# A minibinder against a HEAT repeat protein

The starting design is an 88-residue minibinder that lays its second helix across a largely helical surface of its target, a HEAT repeat protein from Thermodesulfobacteriota.

Target sequence: MLDNKALLRRLGVAMMIFFVFPTYMCSTRSMTPEEANRILNLFYLDNVPEPINDRHIVDAGRAIVPYLTKEVQRRDMPKRGYAILALGKIGDRRALPVLIQILEDRTELIYFREDALRAIWHIDRQLGEKFAEMLGEENPDSIDIIKLLRNGQI

Starting binder sequence: MEKLKKKLKKSKKVKTEDSSLEVYAPKDVSDEQARNAVYRANRLFGHKYKGLKVRIYNSAKNPSGRLTVTFYDPKTGKELAEKSFKPQ

The predicted pose of the binder on its target:
């Protein structure tokens, strides 16, 4: 014989789980491809000067990172350097594989490799220090940007 | 200011992704090389000299073939900063 108190408590717990679970799932829902494309188009069209020329993708936050990491692999991406730096500003570690790939690729233009270093530095300082040593040995012209990173000026 | 104006007369204007920059380069330097050099220099100095409307890009007059980017105060024509890079 099931007690009405026990049944109500089980329904109350289930109701609380369902109420919290749907709300939590909605608040953590990933960005759709259509939303990402709209934000990327706003970013491409935005001609405002630094430091706000990346505002649309930075304001999108972590939700855009899967799309942004795919997009920065395009060498002809508009405003690519700002997008690489924006991954550093967002601070999501999921960006590290693509940033390391760009940094280590000697066929990349050196300033995109430097942008990737700067982004890595802001996501994971220990990795940033390791790759800064490597890049500075390979390319002495990169020493100046590395000094700015170590001084906290960028 | 007169020295800066003379340099600009012998230069071409180069479009960049940053609308706050006004970039001039020697006619014998490709627009792509000029943009790349200015991009790198702005990364070093742009945090310090934000809001400048004129950036002067000079071809290096040295045998190494390096490109020199010079930042000028648009109001006074005074040289604020410069850096040289390998062309890309």
């Amino acid at each position: 014989m099931l007690d009405n108190k026990a049944l109500l408590r089980r329904l109350g717990v289930a109701m609380m789980i369902f109420f919290v679970f749907p709300t939590y799932m909605c608040s953590t829902r990933s960005m759709t491809p259509e939303e990402a494309n709209r934000i990327l188009n706003l970013f491409y069209l935005d001609n405002v000067p630094e430091p706000i020329n990346d505002r649309h993708i930075v304001d999108a936050g972590r939700a855009i990172v899967p799309y942004l990491t795919k997009e920065v692999q395009r060498r002809d991406m508009p405003k690519r350097g700002y997008a690489i730096l924006a991954l550093g500003k967002i601070g999501d570690r999921r960006a590290l594989p693509v940033l390391i790939q760009i940094l280590e690729d000697r066929t990349e233009l050196i300033y995109f490799r430097e942008d990737a270093l700067r982004a890595i530095w802001h996501i994971d300082r220990q990795l940033g220090e390791k790759f800064a040593e490597m890049l500075g040995e390979e390319n002495p012209d990169s020493i100046d940007i590395i000094k700015l990173l170590r001084n906290g000026q960028i | 200011m007169e020295k800066l104006k003379k340099k600009l007369k012998k230069s071409k204007k180069v479009k960049t992704e940053d609308s706050s920059l006004e970039v001039y380069a020697p006619k014998d330097v490709s627009d792509e090389q000029a943009r790349n050099a200015v991009y790198r220099a702005n990364r070093l100095f742009g945090h310090k000299y934000k809001g400048l409307k004129v950036r002067i890009y000079n071809s290096a007059k040295n045998p190494s073939g390096r490109l020199t980017v010079t930042f000028y105060d648009p109001k006074t024509g005074k040289e604020l900063a410069e850096k040289s890079f390998k062309p890309q």

Every structure and binding effect described here is a computational prediction, not a measurement.

On that helix, binder Asn36, Tyr39 and Arg40 gather around target Tyr111, while binder Leu44 rests against target Asp144 and Ile145. Binder Arg40, Arg43, Arg66 and Lys83 form salt bridges with target Glu114, Asp115, Asp141 and Asp144, respectively. From the binder's loops, Glu17 reaches target Lys79, and Gln88 meets target Leu109 and Ile110.

## 1. Tyr39Gln and Arg43Phe

The variant carrying Tyr39Gln and Arg43Phe ranks far worse than the start. It gives up a ring that contacts target Tyr111 and Asp115, along with a salt bridge to Asp115. Either loss could matter, and no reliable pose emerges to distinguish them.

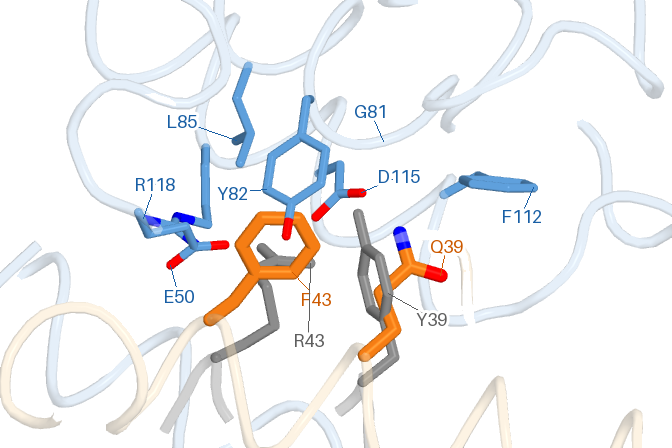
Arg43Phe and Tyr39Gln near target Tyr82, Asp115 and Arg118, with old side chains gray, new ones orange and target residues blue. These views use one predicted model apiece and draw its polar contacts as dashes; the text counts only contacts that most of the models share.

## 2. Asn42Thr and Arg43Lys

Together, Asn42Thr and Arg43Lys are predicted to be harmless but no improvement, so the start remains the running best. Lysine trades the salt bridge with target Asp115 for one with Glu50 and lies against target Tyr82 and Leu85, which may compensate. Binder position 42 only grazes target Glu50 either way.

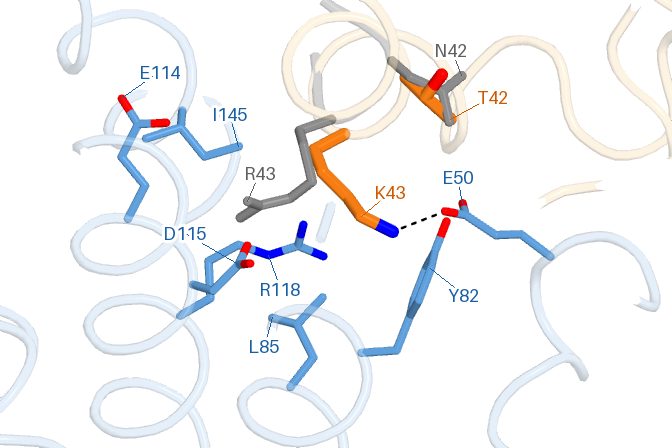
Arg43Lys and Asn42Thr with target Glu50, Tyr82, Leu85 and Asp115.

## 3. Glu17Tyr and Arg43Phe

With Glu17Tyr and Arg43Phe, predicted binding is weaker. Aromatic rings replace the side chains that hydrogen-bond to the backbone of target Lys79 and pair with target Asp115. Losing those polar links is a plausible cause, although the binder cannot be placed with confidence.

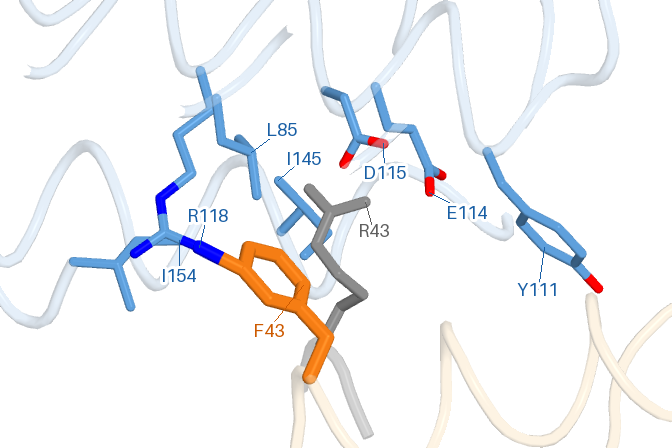
Arg43Phe among target Leu85, Asp115 and Arg118.

## 4. Lys83Asn and Phe85Arg

Combining Lys83Asn with Phe85Arg makes the design rank far worse. Short, neutral asparagine cannot reproduce the salt bridge to target Asp144. Binder Phe85 hardly reaches target Asp141, so any harm from replacing it may arise within the binder's own fold. The new arrangement is uncertain.

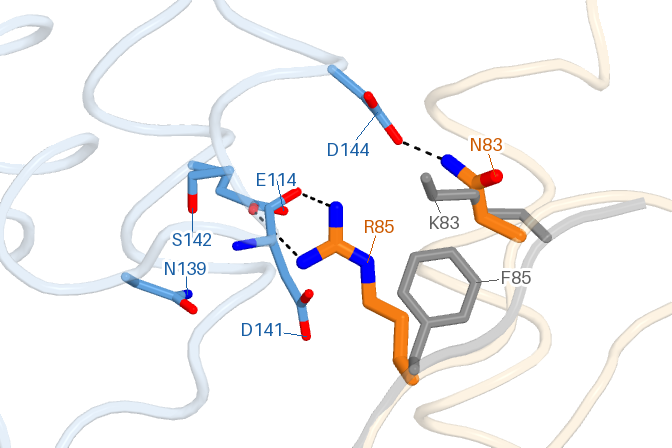
Phe85Arg and Lys83Asn beside target Asp141, Ser142 and Asp144.

## 5. Arg43Trp and Gln88Tyr

The Arg43Trp and Gln88Tyr variant is predicted to bind worse. Tryptophan settles against target Leu85, Arg118 and Ile145 but offers Asp115 no countercharge. Tyrosine stays on target Leu109 and Ile110 while losing the hydrogen bond to the latter's backbone. Added aromatic surface apparently fails to repay the polar losses.

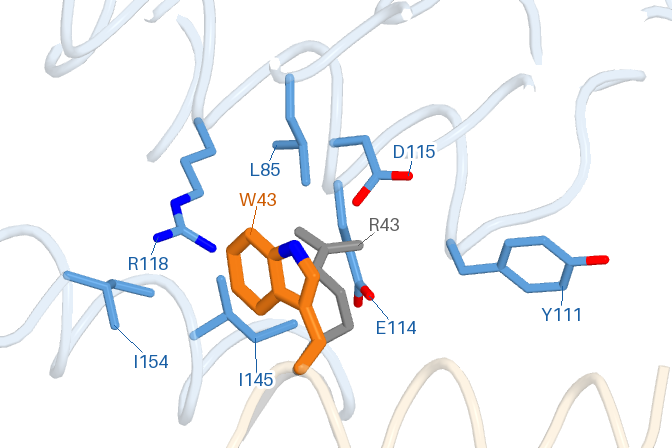
Arg43Trp with target Leu85, Asp115, Arg118 and Ile145.

## 6. Arg40Gln and Arg43Gly

Arg40Gln with Arg43Gly is predicted to be very harmful. The charges facing target Glu114 and Asp115 both disappear, and glycine tends to destabilize helices. Both effects may contribute, but there is no dependable model of the complex to inspect.

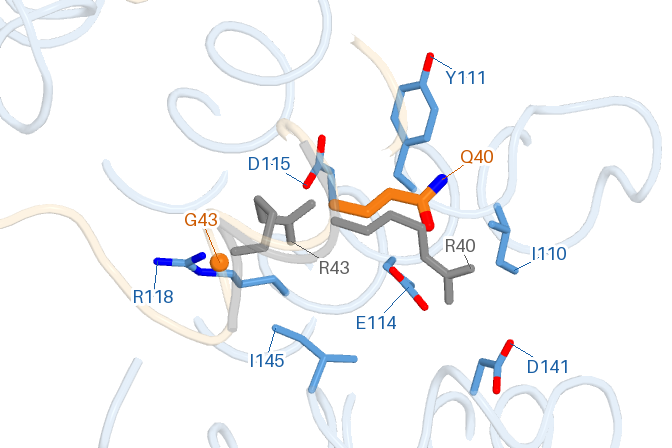
Arg43Gly and Arg40Gln laid onto the earlier design's pose, near target Tyr111, Glu114 and Asp115.

## 7. Arg40Met and Arg66Lys

Arg40Met and Arg66Lys leave the ranking about the same and are not kept. Methionine retains contact with target Tyr111, but the salt bridges to target Glu114 and Asp141 vanish, and binder Gln88 releases target Leu109 and Ile110. These links seem dispensable here, though a new contact between binder Ser19 and target Asn47 may offset some loss.

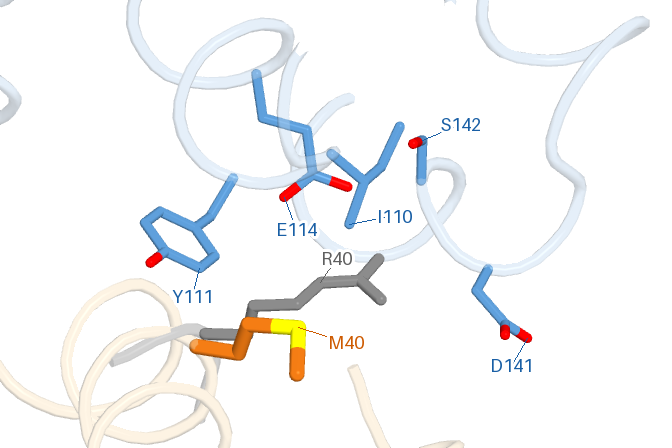
Arg40Met beside target Ile110, Tyr111 and Glu114.

## 8. Leu44Lys and Lys83Tyr

Predicted binding is far weaker with Leu44Lys and Lys83Tyr. A charge replaces the leucine that covers hydrophobic target Ile145, and target Asp144 loses its original lysine partner. Burying a charge is costly, but with the pose unresolved this explanation is tentative.

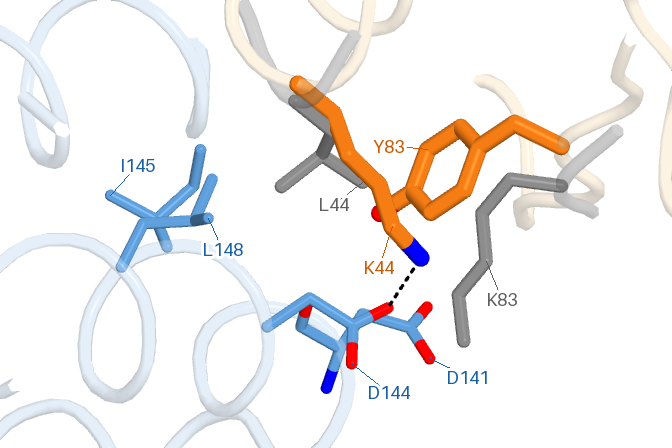
Leu44Lys and Lys83Tyr with target Asp144, Ile145 and Leu148.

## 9. Asn36Leu and Arg40Phe

The pair Asn36Leu and Arg40Phe ranks far worse. Neither new side chain can supply the former hydrogen bond to target Tyr111 or salt bridge to target Glu114, and no convincing pose is found. Since variant 7 tolerates losing that bridge, the rigid ring or the loss of asparagine is the likelier problem.

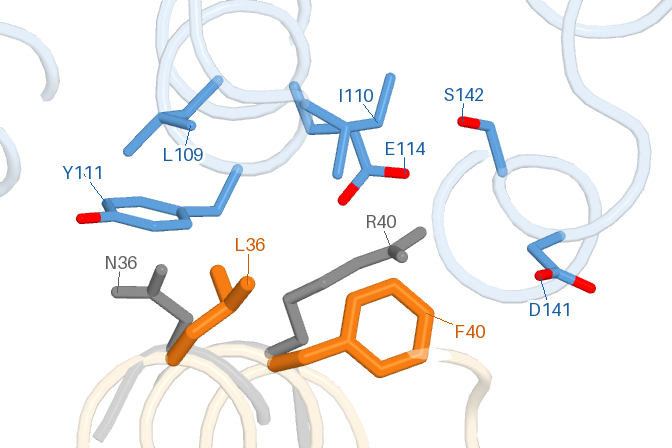
Arg40Phe and Asn36Leu near target Leu109, Ile110, Tyr111 and Glu114.

## 10. Arg35Glu and Tyr39Phe

With Arg35Glu and Tyr39Phe, the design ranks far better and becomes the running best. Phenylalanine remains against target Tyr111 but loses the contact and hydrogen bond with target Asp115. Binder Asp18 gains a hydrogen bond to target Tyr82, and binder Asn36 exchanges its hydrogen bond to target Tyr111 for packing against Leu109.

Removing the hydroxyl may spare the cost of burying a polar group. Binder position 35 has no stable contact before or after, yet its charge reversal could act at a distance. Neither mutation can take the credit alone.

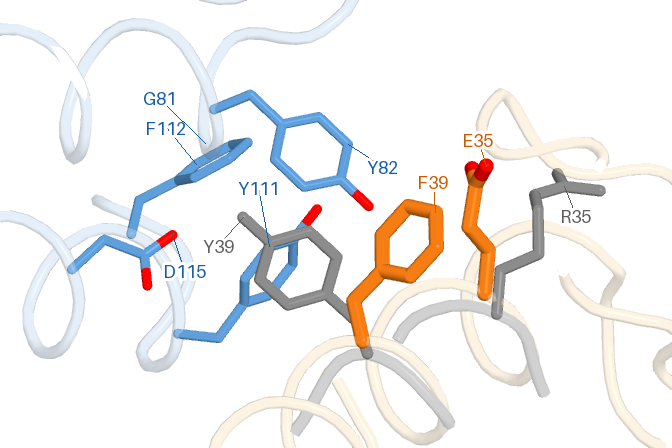
Tyr39Phe and Arg35Glu with target Tyr82, Tyr111 and Asp115.

## 11. Glu17Ala and Gly65Glu

Added to the new running best, Glu17Ala and Gly65Glu are predicted to be harmful. Alanine loses the packing and backbone hydrogen bond at target Lys79, while binder position 65 stays without a steady partner. The shortened side chain is the visible suspect, although replacing glycine can also strain a loop.

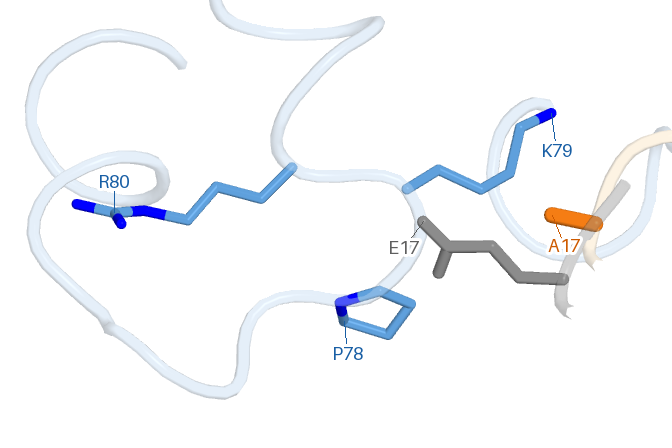
Glu17Ala beside target Pro78, Lys79 and Arg80.

## 12. Asn36Asp and Lys83Tyr

A variant with Asn36Asp and Lys83Tyr is predicted to bind far worse. It puts a charge where a neutral amide lies against target Leu109 and Tyr111, and again removes the salt bridge to target Asp144. Its placement is too uncertain to separate these effects.

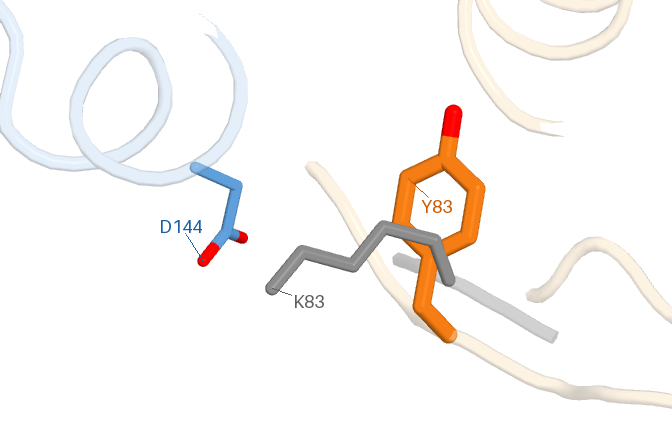
Lys83Tyr laid onto the earlier design's pose, beside target Asp144.

## 13. Leu44Lys and Gln88Glu

Leu44Lys paired with Gln88Glu ranks far worse. Both introduce charge at sites that face hydrophobic target residues, Ile145 for the first and Leu109 and Ile110 for the second. No trustworthy pose results, but the outcome fits a preference for uncharged partners there.

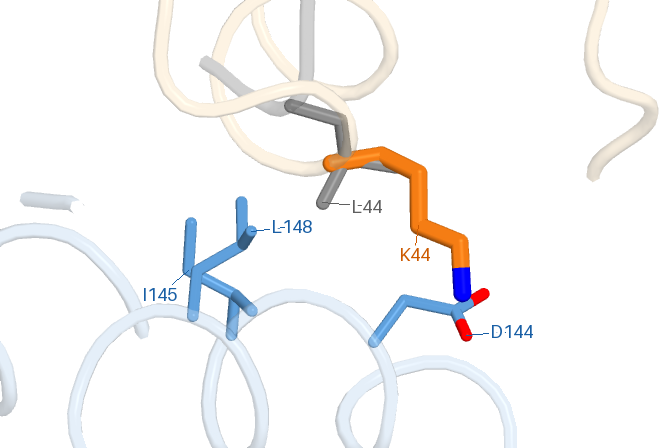
Leu44Lys laid onto the earlier design's pose, near target Asp144, Ile145 and Leu148.

## 14. Phe39Met and Lys86His

With Phe39Met and Lys86His, predicted binding is stronger, and both join the running best. Flexible methionine reaches target Tyr82 as well as Tyr111. Histidine forms side-chain and backbone hydrogen bonds with target Asp141, which lysine only brushes. Meanwhile, binder Glu17 moves its hydrogen bonding from the backbone of target Lys79 to that of Gly81 and Tyr82. The gain could come from either mutation or both.

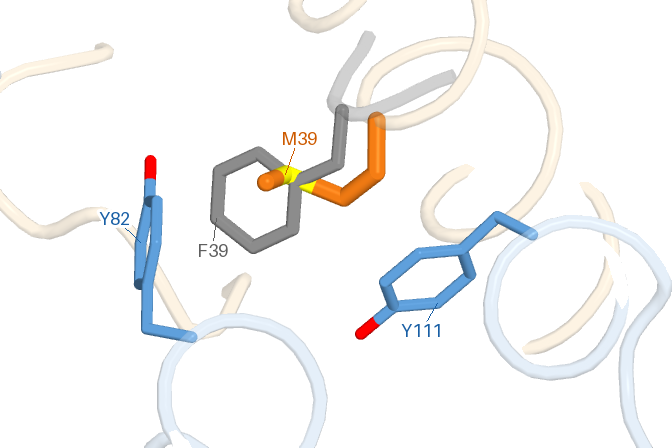
Phe39Met with target Tyr82 and Tyr111.

## 15. Glu32Lys and Met39Phe

Introducing Glu32Lys and Met39Phe gives a variant that ranks far worse. The restored phenylalanine loses target Tyr82, binder Glu17 returns to the backbone of target Lys79, and binder position 32 largely withdraws from target Leu109. This is consistent with a useful role for methionine, but the charge reversal may account for much of the drop.

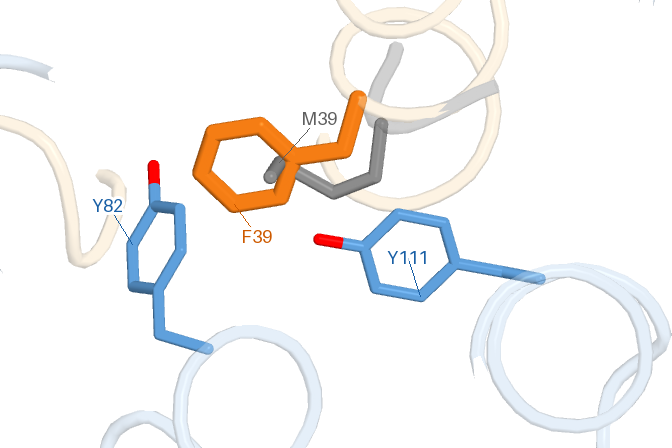
Met39Phe with target Tyr82 and Tyr111.

## 16. Glu17Ala and Lys50Ser

Glu17Ala and Lys50Ser together weaken predicted binding. In the running best, binder Glu17 hydrogen-bonds to target Tyr111 and the backbone of target Gly81 and Tyr82. Alanine has neither the reach nor the polar atoms for this, which probably matters more than the faint contact binder Ser50 makes with target Pro49.

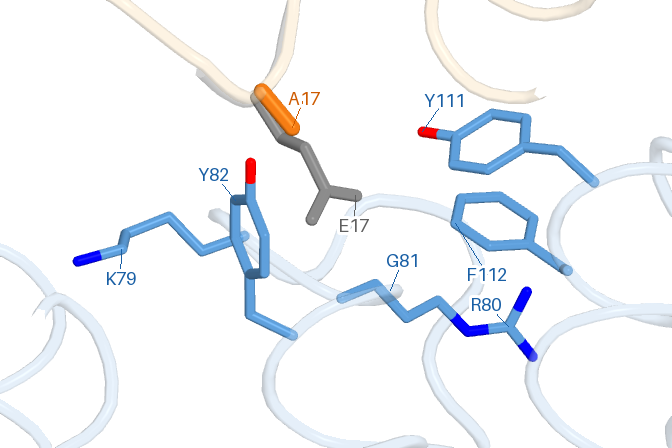
Glu17Ala among target Lys79, Gly81, Tyr82 and Tyr111.

## 17. His47Gly and Glu79Ile

Predicted binding is essentially unchanged by His47Gly and Glu79Ile, so the running best stands. Binder position 47 only skims target Glu50 with either residue, and binder position 79 has no lasting contact. Both appear peripheral, despite some shifts in contacts elsewhere.

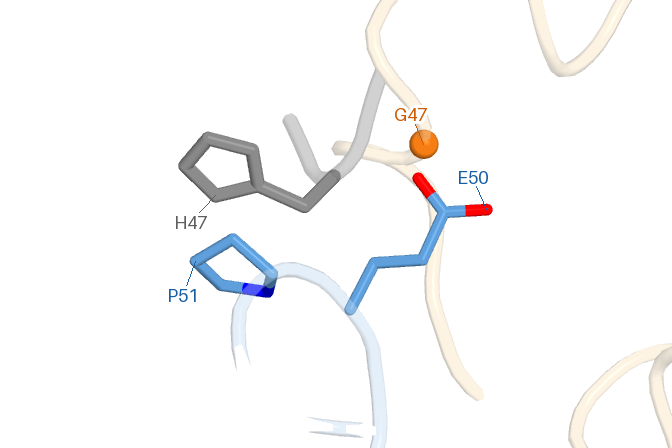
His47Gly near target Glu50 and Pro51.

## 18. Lys12Arg and Glu17Ala

The combination of Lys12Arg and Glu17Ala ranks worse. Binder position 12 keeps its charge and makes no steady contact, whereas alanine again forfeits the hydrogen bonds to target Gly81, Tyr82 and Tyr111. Glu17Ala is never tested alone, but the same result with three different companions points to it.

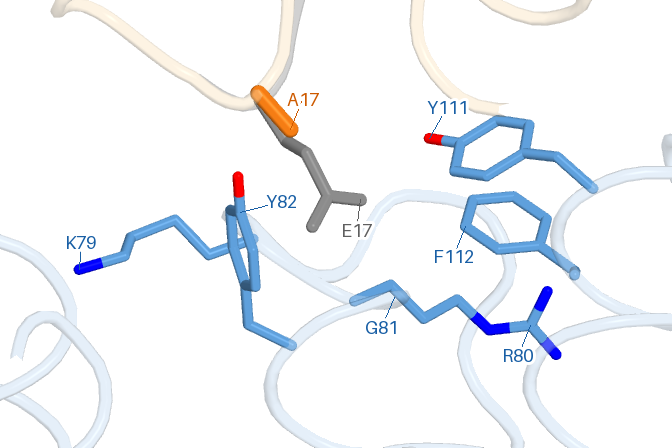
Glu17Ala beside target Lys79, Gly81, Tyr82 and Tyr111.

## What the target asks of a binder

The best design overall is variant 14. It carries Arg35Glu, Tyr39Met and Lys86His, ranks far better than the start and has a confidently predicted interface.

Final binder sequence: MEKLKKKLKKSKKVKTEDSSLEVYAPKDVSDEQAENAVMRANRLFGHKYKGLKVRIYNSAKNPSGRLTVTFYDPKTGKELAEKSFHPQ

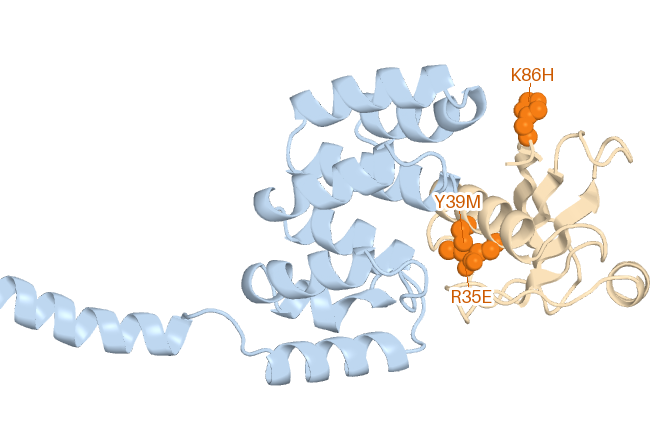
The final complex, with the target pale blue, the binder pale orange and the side chains changed by Arg35Glu, Tyr39Met and Lys86His as orange spheres.

The predictions favor a binder that engages both target Tyr82 and Tyr111. A nonpolar side chain at binder position 39 suits this site, with methionine touching both residues. Around it, binder Glu17 bonds to the target backbone, binder Asp18 and Asn42 to target Tyr82, and binder Glu35 and Asn36 to target Tyr111. Binder His86 adds hydrogen bonds at target Asp141. Because the retained mutations arrive in pairs, their individual worth remains uncertain.

The predictions also favor a positive residue at binder position 43, within reach of target Glu50 or Asp115, lysine at binder position 83 opposite target Asp144, and hydrophobic leucine at binder position 44 against target Ile145. Binder position 40 appears to need a long, flexible side chain more than a charge.

On this paired evidence, the binder changes to avoid are shortening Glu17, placing aromatic rings at 40 or 43, putting lysine at 44, and replacing Asn36 or Lys83.